Antibody variants against the toxin CcdB

The surface this antibody covers on CcdB, a toxin from Betaproteobacteria, is made up of a loop near the N-terminus, rich in serine and alanine, and parts of the neighbouring strands, loops and short helices.

Target sequence: MAQYDVFANPSASSAAGIPYVVVIQSDLLDALATRLTLPLARLDFAGKVPAKLCPVVTVKGQRLNALAHYASPLPARLLRQPVDNVAEQAGVLVAALDVVLSGV

Starting antibody Fv: VH: QVQLVQSGAEVKKPGASVKVSCKASGYTPHFLDIHWVRQAPGQGLEWMGRIFPHGGNTKYAPRLQDRVTMTRDTSTSTVYMELSSLRSEDTAVYYCARDDFGDGFYWGQGTTVTVSS VL: DVVMTQSPLSLPVTLGQPASISCKSSQSLVNDDGQIFLNWFQQRPGQSPRRLIYEGSERSSGVPDRFSGSGSGTDFTLKISRVEAEDVGVYYCMQVLYSPFTFGQGTRLEIK

Computed backbone of the complex, before any changes:
Amino acid sequence: MAQYDVFANPSASSAAGIPYVVVIQSDLLDALATRLTLPLARLDFAGKVPAKLCPVVTVKGQRLNALAHYASPLPARLLRQPVDNVAEQAGVLVAALDVVLSGV
Amino acid sequence: QVQLVQSGAEVKKPGASVKVSCKASGYTPHFLDIHWVRQAPGQGLEWMGRIFPHGGNTKYAPRLQDRVTMTRDTSTSTVYMELSSLRSEDTAVYYCARDDFGDGFYWGQGTTVTVSS
Amino acid sequence: DVVMTQSPLSLPVTLGQPASISCKSSQSLVNDDGQIFLNWFQQRPGQSPRRLIYEGSERSSGVPDRFSGSGSGTDFTLKISRVEAEDVGVYYCMQVLYSPFTFGQGTRLEIK
Repeated sequence: MAQYDVFANPSASSAAGIPYVVVIQSDLLDALATRLTLPLARLDFAGKVPAKLCPVVTVKGQRLNALAHYASPLPARLLRQPVDNVAEQAGVLVAALDVVLSGV
Repeated sequence: QVQLVQSGAEVKKPGASVKVSCKASGYTPHFLDIHWVRQAPGQGLEWMGRIFPHGGNTKYAPRLQDRVTMTRDTSTSTVYMELSSLRSEDTAVYYCARDDFGDGFYWGQGTTVTVSS
Repeated sequence: DVVMTQSPLSLPVTLGQPASISCKSSQSLVNDDGQIFLNWFQQRPGQSPRRLIYEGSERSSGVPDRFSGSGSGTDFTLKISRVEAEDVGVYYCMQVLYSPFTFGQGTRLEIK
């Protein structure tokens, strides 16, 4: 498991609108039992969202909104087989987290 | 840990409505849906729909979509299921449920709704 | 709607013997990422259901290792390696890939 790894949403019952989560927690914190994640929502599920707070990222060719204000810890044991990694898109995710922290 | 606490039992007449509450206590990730499932006496489970509490997005089983409404109050971590135009066939135990990942699929205690004349 | 068909619907078992419950779906429950959208639930008499297995084969926390799930695509199996008295109840499979989510009819496990 690495920072910016993407996993299928371990809540299959909510995966219809939110197919994936992305790990935003630093690898230096890998001894913790949880990982901070952002949900990646289908564009038609997310609707109109603030562009900087909820940037578009591409996972396996699918465009999704990262919902930064829904950052949530998940048990690390549920995050076993990454389906993609979006480290190349980290800049927009970090900027979204800055919006959560600062409002801008 | 996470508990889903539902409102108490209700007795209703045909044609009335019922509104059942489900309150989450403890921490849960905000992007998880709350589902409603009912079970008629001696019968199996029937999924009624789901609500995404923060966005308010809902999806209902087509069989019930004309009569069911799910809402939320984010300030109290409570969701509601309202079923209108009640019939005797709606007599059931109504459960709310949330997937808490590998720790379980937590169900509320159930709310018995009895529809009788 | 995805039809979930369980067999058997009634399963009398001798204590300490294995039990096996089949669940078949009318459509594949595996997505492009290989994730399986099939859960198994246990409902003891007079209680709310509880999840035993998620993603086809993963045991939920606190579920004894005598319970195991297997299968993929449209065919799934729940196995109990050695049935205990506390295992009496009704077992349901549930698919969570296609709306509306649907359950199997239930399998009633009883000690004979």

All structures and changes in binding described here come from computation, and none has been measured. HC and LC mark residues of the antibody's heavy and light chains, which are numbered sequentially along each chain. Every round mutates the template, meaning the best design up to that point.

Round 1. HC Phe101 to Glu is predicted to be harmful. The position lies in CDR-H3, where the mutation exchanges an aromatic ring for a negative charge. Neither the starting design nor the variant can be placed reliably on the target, so contacts cannot explain the decline. The starting design remains the template.

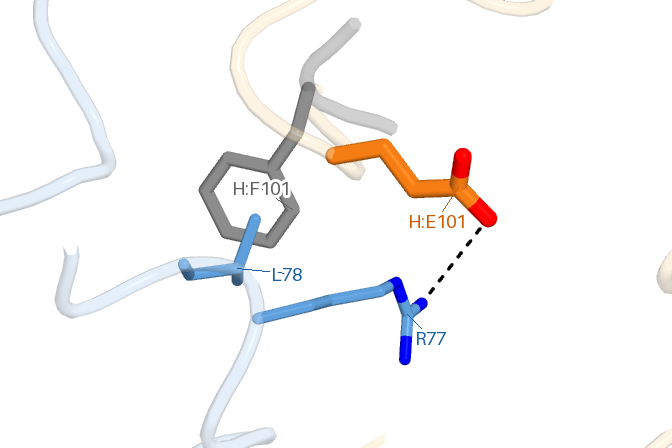
HC Phe101 to Glu near target Arg77 and Leu78, with the old binder laid onto the new pose, the old side chain in gray, the new one in orange and target residues in blue. Only one of the repeated predictions is pictured each time, with dashes for its possible hydrogen bonds; the discussion ignores those that don't recur across predictions.

Round 2. HC Phe52 to Met leaves predicted binding about the same. This CDR-H2 side chain loses its ring but stays large and hydrophobic. The binding mode is still uncertain, and the mutation is not kept.

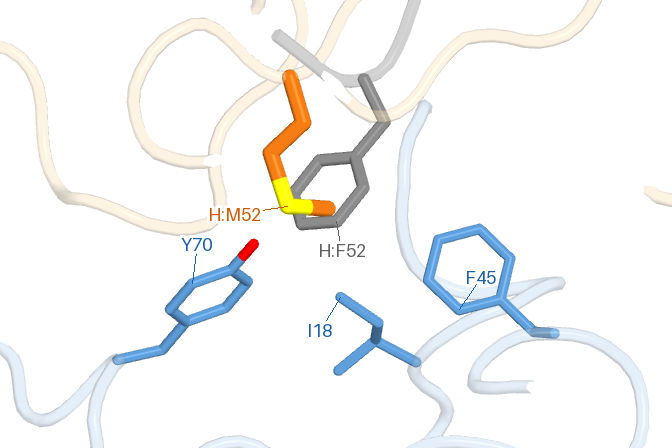
HC Phe52 to Met, with target Ile18, Phe45 and Tyr70.

Round 3. With HC Phe52 to Leu, the antibody is predicted to bind more weakly. Leucine and methionine are both hydrophobic, so their different results hint that shape matters here, although there is no dependable structure to check this against. Phe52 stays in the HC.

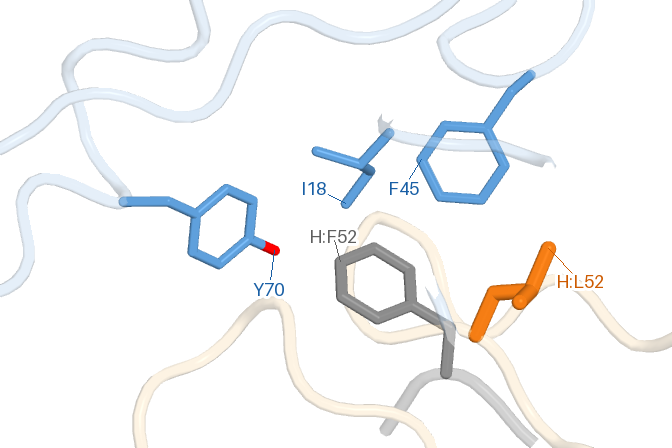
HC Phe52 to Leu beside target Ile18, Phe45 and Tyr70.

Round 4. For HC Asn57 to Ser, the predicted effect is negative. An amide in CDR-H2 gives way to a shorter hydroxyl side chain. With the complex unresolved before and after, the cause is unknown, and the template is unchanged.

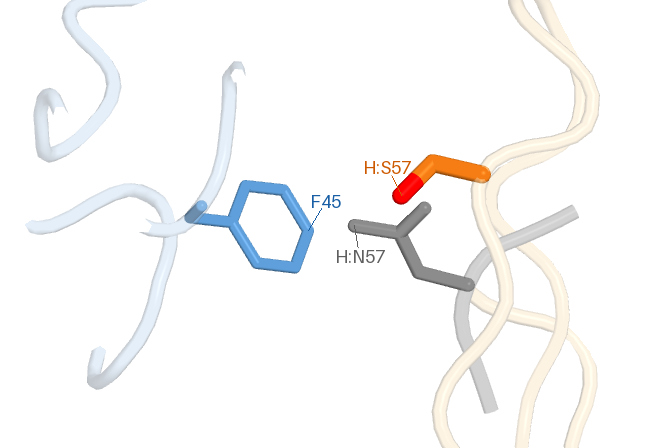
HC Asn57 to Ser, with target Phe45.

Round 5. HC Phe101 to Met makes the antibody far more likely to bind, by the model. The complex now has a well-defined arrangement, in which HC Met101 rests against target Pro10 and Ser11 in the N-terminal loop, Leu74 on a strand and Leu78 on a helix. A flexible, nonpolar side chain plausibly fits this largely hydrophobic junction better than a rigid ring or a charged glutamate. The variant becomes the template.

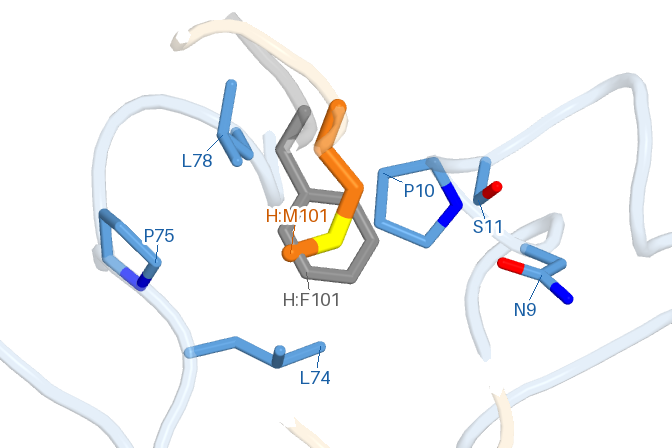
HC Phe101 to Met among target Pro10, Ser11, Leu74 and Leu78.

Round 6. HC Leu32 to Asn, HC Met101 to Leu and LC Asp33 to Gln together have a strongly negative predicted effect. In the template, HC Leu32 only grazes target Ser11 and Ser14, while HC Met101 occupies the hydrophobic junction. LC Asp33, in CDR-L1, forms a salt bridge with target Lys60 and a hydrogen bond to target Tyr20. The variant has no reliable placement. Lost charge, added branching or added polarity could each contribute, and none of the mutations is kept.

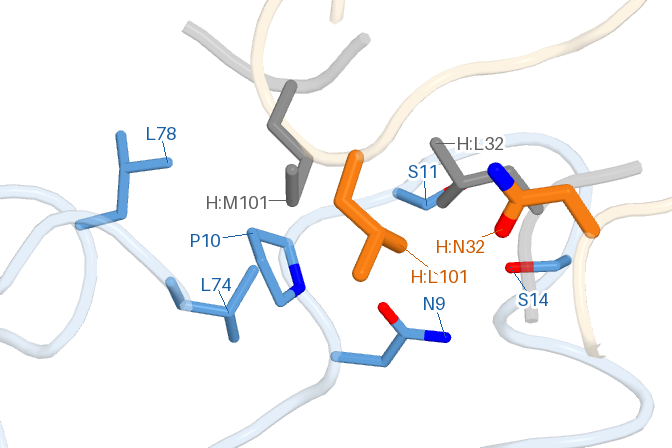
HC Met101 to Leu and HC Leu32 to Asn, with target Pro10, Ser11, Ser14, Leu74 and Leu78.

Round 7. Combining HC Arg50 to Ile, HC Met101 to Val and LC Tyr54 to Ala is predicted to be very harmful. Beforehand, HC Arg50 in CDR-H2 just reaches target Ala16, and the framework residue LC Tyr54 brushes target Leu78. Afterwards, the binding mode is undefined. Valine may be too short to span target Pro10, Leu74 and Leu78 as methionine does, but its effect is not isolated. The template stands.

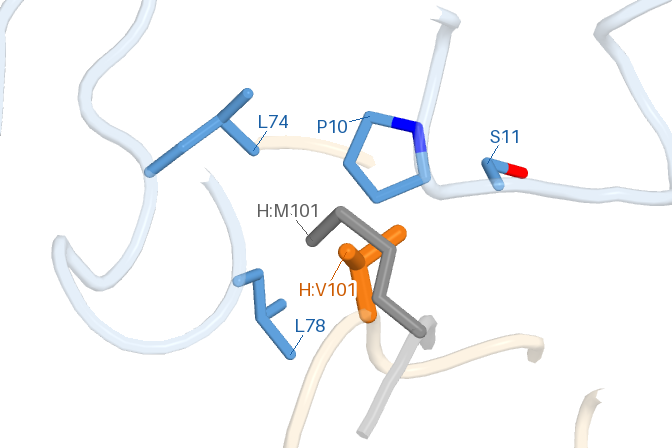
HC Met101 to Val, with target Pro10, Ser11, Leu74 and Leu78.

Round 8. LC Glu58 to Tyr is predicted to be helpful. This CDR-L2 position gives up a salt bridge with Arg80, on a target loop, and packs against that arginine instead. Elsewhere, HC Tyr27 gains a hydrogen bond to the backbone of target Pro73. An aromatic ring offers arginine a broad surface, which may be worth more here than a charge pair competing with water. The mutation is carried forward.

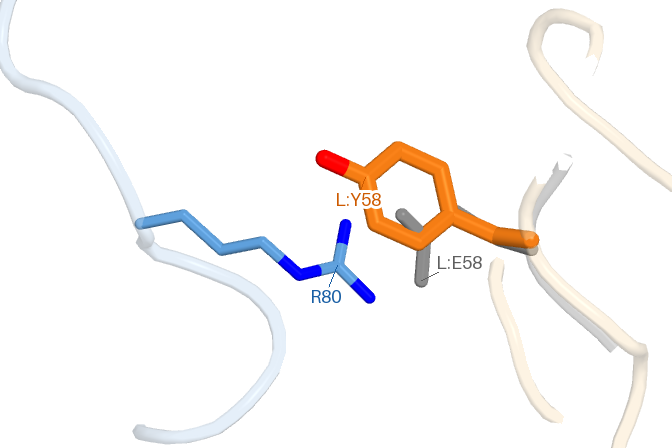
LC Glu58 to Tyr next to target Arg80.

Round 9. After HC Phe31 to Asn, the design is predicted to bind much more weakly. The CDR-H1 phenylalanine covers target Val21, Pro39, Ser72 and Leu74, all on strands. A small polar amide is probably a poor match for this mostly nonpolar patch, and the variant no longer settles convincingly on the target. It is set aside.

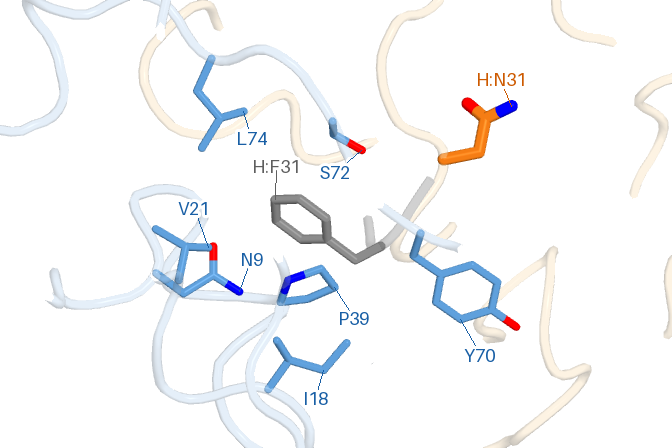
HC Phe31 to Asn, with the variant laid onto the earlier design's pose, near target Val21, Pro39, Ser72 and Leu74.

Round 10. HC His54 to Ala is predicted to be harmless, with no clear gain. Either side chain at this CDR-H2 position contacts target Tyr70, suggesting that the imidazole is dispensable. HC Pro29 picks up contact with target Ser72, while HC His30 leaves target Tyr70 and HC Tyr27 loses its hydrogen bond. The template keeps histidine.

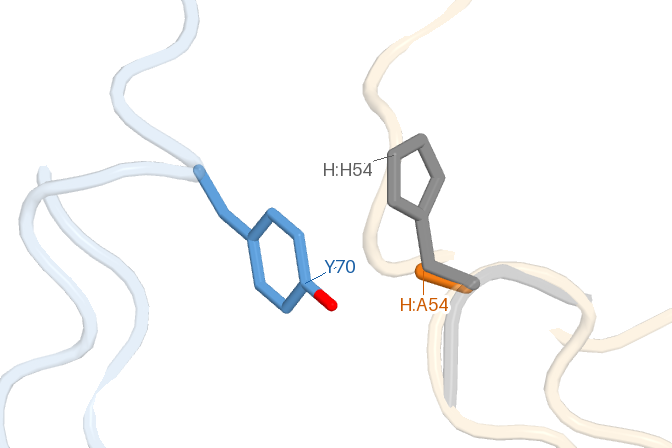
HC His54 to Ala beside target Tyr70.

Round 11. LC Asp33 to Phe leaves the antibody far less likely to bind, by the model. The aspartate lies against target Tyr20 and Val83, hydrogen bonds to that tyrosine and pairs with target Lys60. Phenylalanine is bulkier and can make neither polar interaction, which may explain why no trustworthy complex emerges. The aspartate is retained.

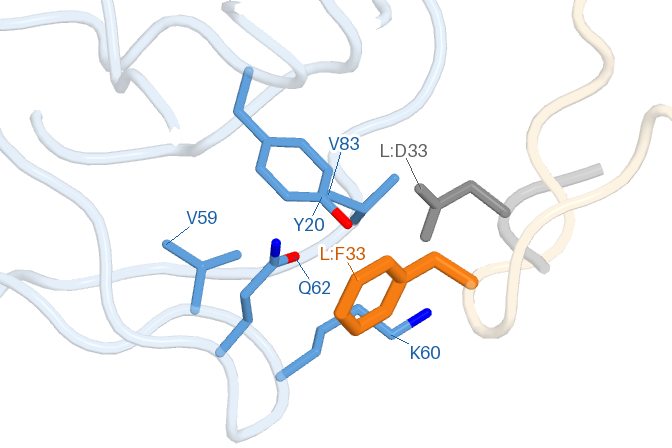
LC Asp33 to Phe, with target Tyr20, Lys60 and Val83.

Round 12. For LC Phe101 to Asn, the predicted effect is strongly negative. The CDR-L3 ring sits against Ser13 in the target's N-terminal loop, and without it the antibody's placement becomes uncertain. That contact seems modest for so large an effect, so the ring may also support the antibody's own loops. The template is unchanged.

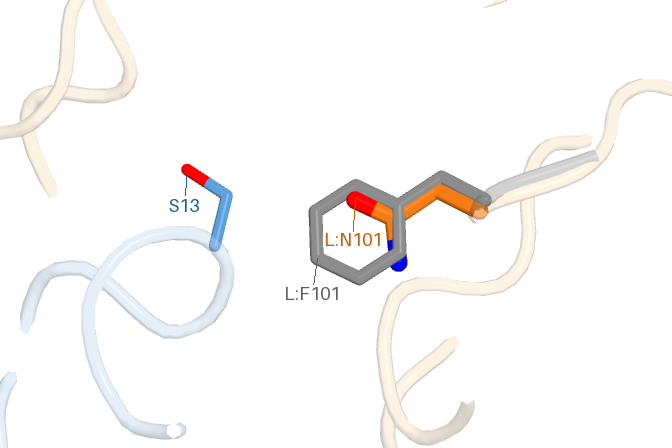
LC Phe101 to Asn near target Ser13, with the variant laid onto the earlier design's pose.

Round 13. HC Phe52 to Leu, now made in the current template, is predicted to be very harmful. Here the phenylalanine nestles among target Ile18, Phe45 and Tyr70, whereas the leucine variant cannot be positioned with confidence. Branched leucine may lack the reach of phenylalanine or methionine across this patch, which would agree with rounds 2 and 3. The mutation is dropped.

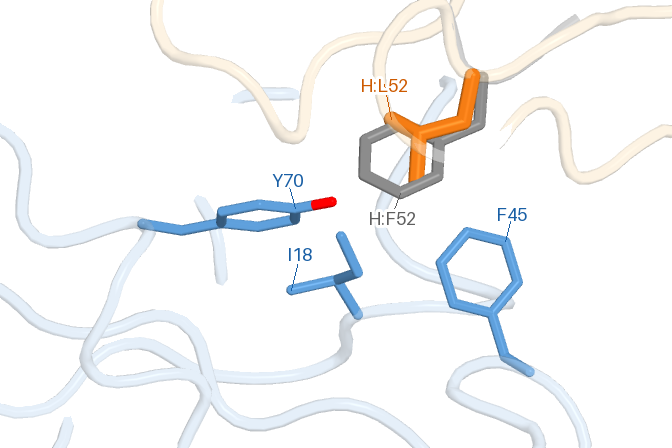
HC Phe52 to Leu among target Ile18, Phe45 and Tyr70.

Round 14. HC Pro29 to Tyr has an essentially neutral predicted effect. Both residues lean on target Leu74 from CDR-H1, so the larger side chain finds no new partner. The hydrogen bond from HC Tyr27 to target Pro73 again disappears without evident cost, suggesting that it matters little. Proline stays.

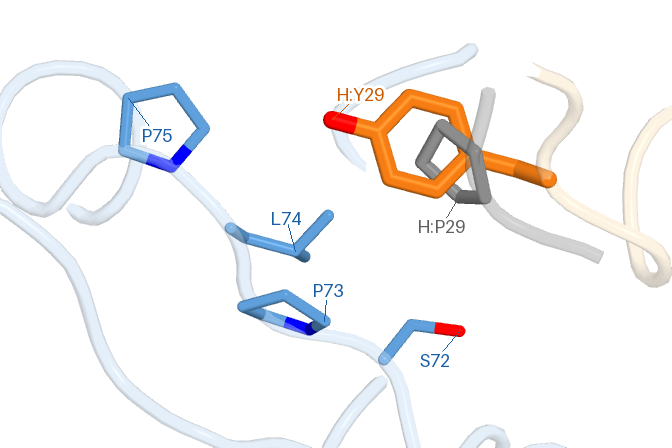
HC Pro29 to Tyr alongside target Ser72, Pro73, Leu74 and Pro75.

Round 15. With LC Phe101 to His, the antibody is predicted to bind far more weakly. Phenylalanine's contact with target Ser13 again gives way to an ill-defined complex. Taken with round 12, this suggests that a ring alone is insufficient and that phenylalanine's size or hydrophobicity matters. The template stands.

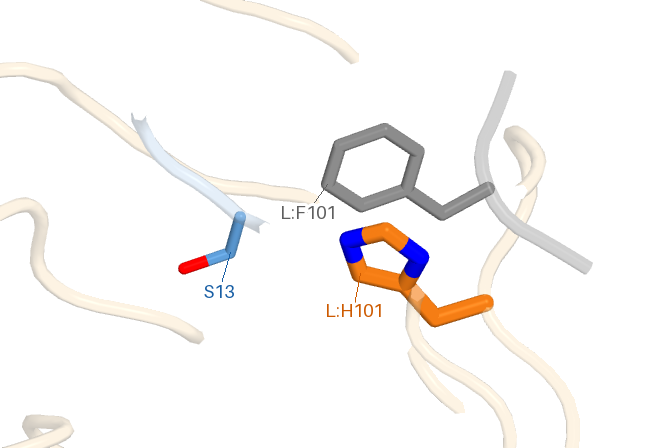
LC Phe101 to His next to target Ser13.

Round 16. HC Phe31 to Trp, HC Phe52 to Asn and HC Gly55 to Phe together have a positive predicted effect. HC Trp31 still covers target Val21 and Pro39, but exchanges target Ser72 and Leu74 for Asn9, Ile18 and Tyr70. HC Asn52 keeps only target Phe45. Where glycine skimmed target Tyr70, HC Phe55 in CDR-H2 reaches target Phe45 and Ala46 on a helix and Leu67 on a loop. HC His35 gains a hydrogen bond to the backbone of target Ser13, while HC Tyr27 and HC Asn57 lose theirs to the target backbone. The new rings may compensate for the one removed, though no single mutation can be credited. All three enter the template.

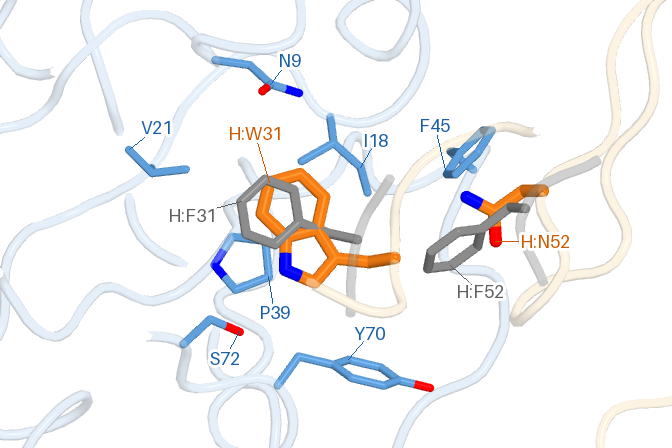
HC Phe31 to Trp and HC Phe52 to Asn, with target Asn9, Ile18, Val21, Pro39, Phe45 and Tyr70.

Round 17. HC Leu32 to Lys makes binding much less likely, by the model. This CDR-H1 leucine lightly touches target Ser11 and Ser14, and lysine retains only the latter contact. Nearby, HC Trp31 loses target Asn9 and Val21, and HC His35 loses its bond to the backbone of target Ser13. A new hydrogen bond from HC Asp99 to target Ser11 and contact between LC Phe37 and target Ala15 do not compensate. Leucine may therefore act by holding CDR-H1 in shape, and it is kept.

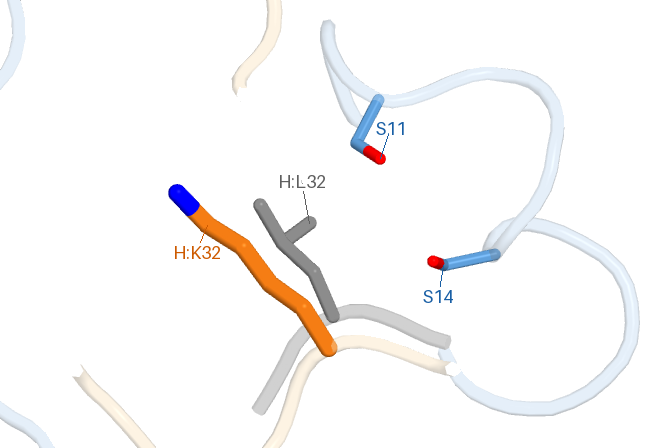
HC Leu32 to Lys near target Ser11 and Ser14.

Round 18. HC His54 to Phe, LC Phe37 to Glu and LC Val96 to Gln are jointly predicted to be very harmful. HC Phe54 still meets target Tyr70, and LC Gln96 in CDR-L3 still meets target Ala12 and Ser13, but LC Glu37 in CDR-L1 nearly loses target Ala12. HC Asp99 loses its hydrogen bonds to the backbone of target Ala12 and Ser13. HC Trp31 trades contact with target Asn9 for a hydrogen bond to target Ser72, and LC Glu55 gains a salt bridge with target Arg80. The polar replacements may unsettle the grip on the N-terminal loop, although the mutations are not tested separately. The variant is not adopted.

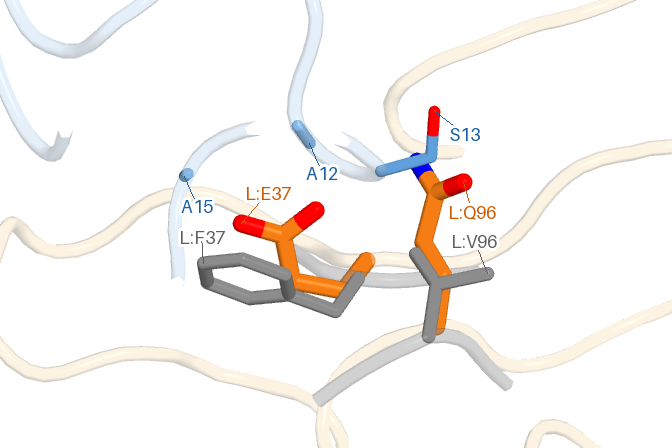
LC Val96 to Gln and LC Phe37 to Glu, with target Ala12, Ser13 and Ala15.

The best design is the template from round 16, which is predicted to bind far more tightly than the start. It carries HC Phe31 to Trp, HC Phe52 to Asn, HC Gly55 to Phe, HC Phe101 to Met and LC Glu58 to Tyr.

Final sequence: VH: QVQLVQSGAEVKKPGASVKVSCKASGYTPHWLDIHWVRQAPGQGLEWMGRINPHFGNTKYAPRLQDRVTMTRDTSTSTVYMELSSLRSEDTAVYYCARDDMGDGFYWGQGTTVTVSS VL: DVVMTQSPLSLPVTLGQPASISCKSSQSLVNDDGQIFLNWFQQRPGQSPRRLIYEGSYRSSGVPDRFSGSGSGTDFTLKISRVEAEDVGVYYCMQVLYSPFTFGQGTRLEIK

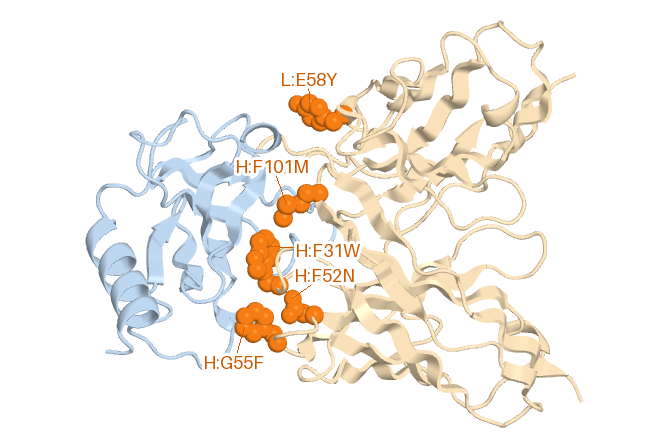
The whole final complex, with the target in pale blue, the antibody in pale orange and the side chains that differ from the start as orange spheres.

Against CcdB, the predictions favor a binder that grips the N-terminal loop and covers the hydrophobic patches beside it. HC Asp33, HC His35, HC Asp99 and LC Gln35 hydrogen bond to that loop, and HC Asp103 pairs with target Arg77, although none of these is tested by mutation. Nonpolar LC Phe37, LC Val96 and LC Phe101 surround target Ala12 and Ser13. Beside the loop, the preferred residues are a flexible methionine at HC 101, a large aromatic at HC 31, and a ring against target Phe45, supplied by HC Phe52 or by HC Phe55 in combination with HC Trp31 and HC Asn52. Aspartate at LC 33 suits target Lys60 and Tyr20, and tyrosine at LC 58 suits target Arg80. HC 29 and HC 54 appear to tolerate some change. The predictions argue against phenylalanine or glutamate at HC 101, polar replacements at LC 101, a small polar residue at HC 31, leucine at HC 52, removing the charge at LC 33, and lysine at HC 32, even though that position hardly meets the target.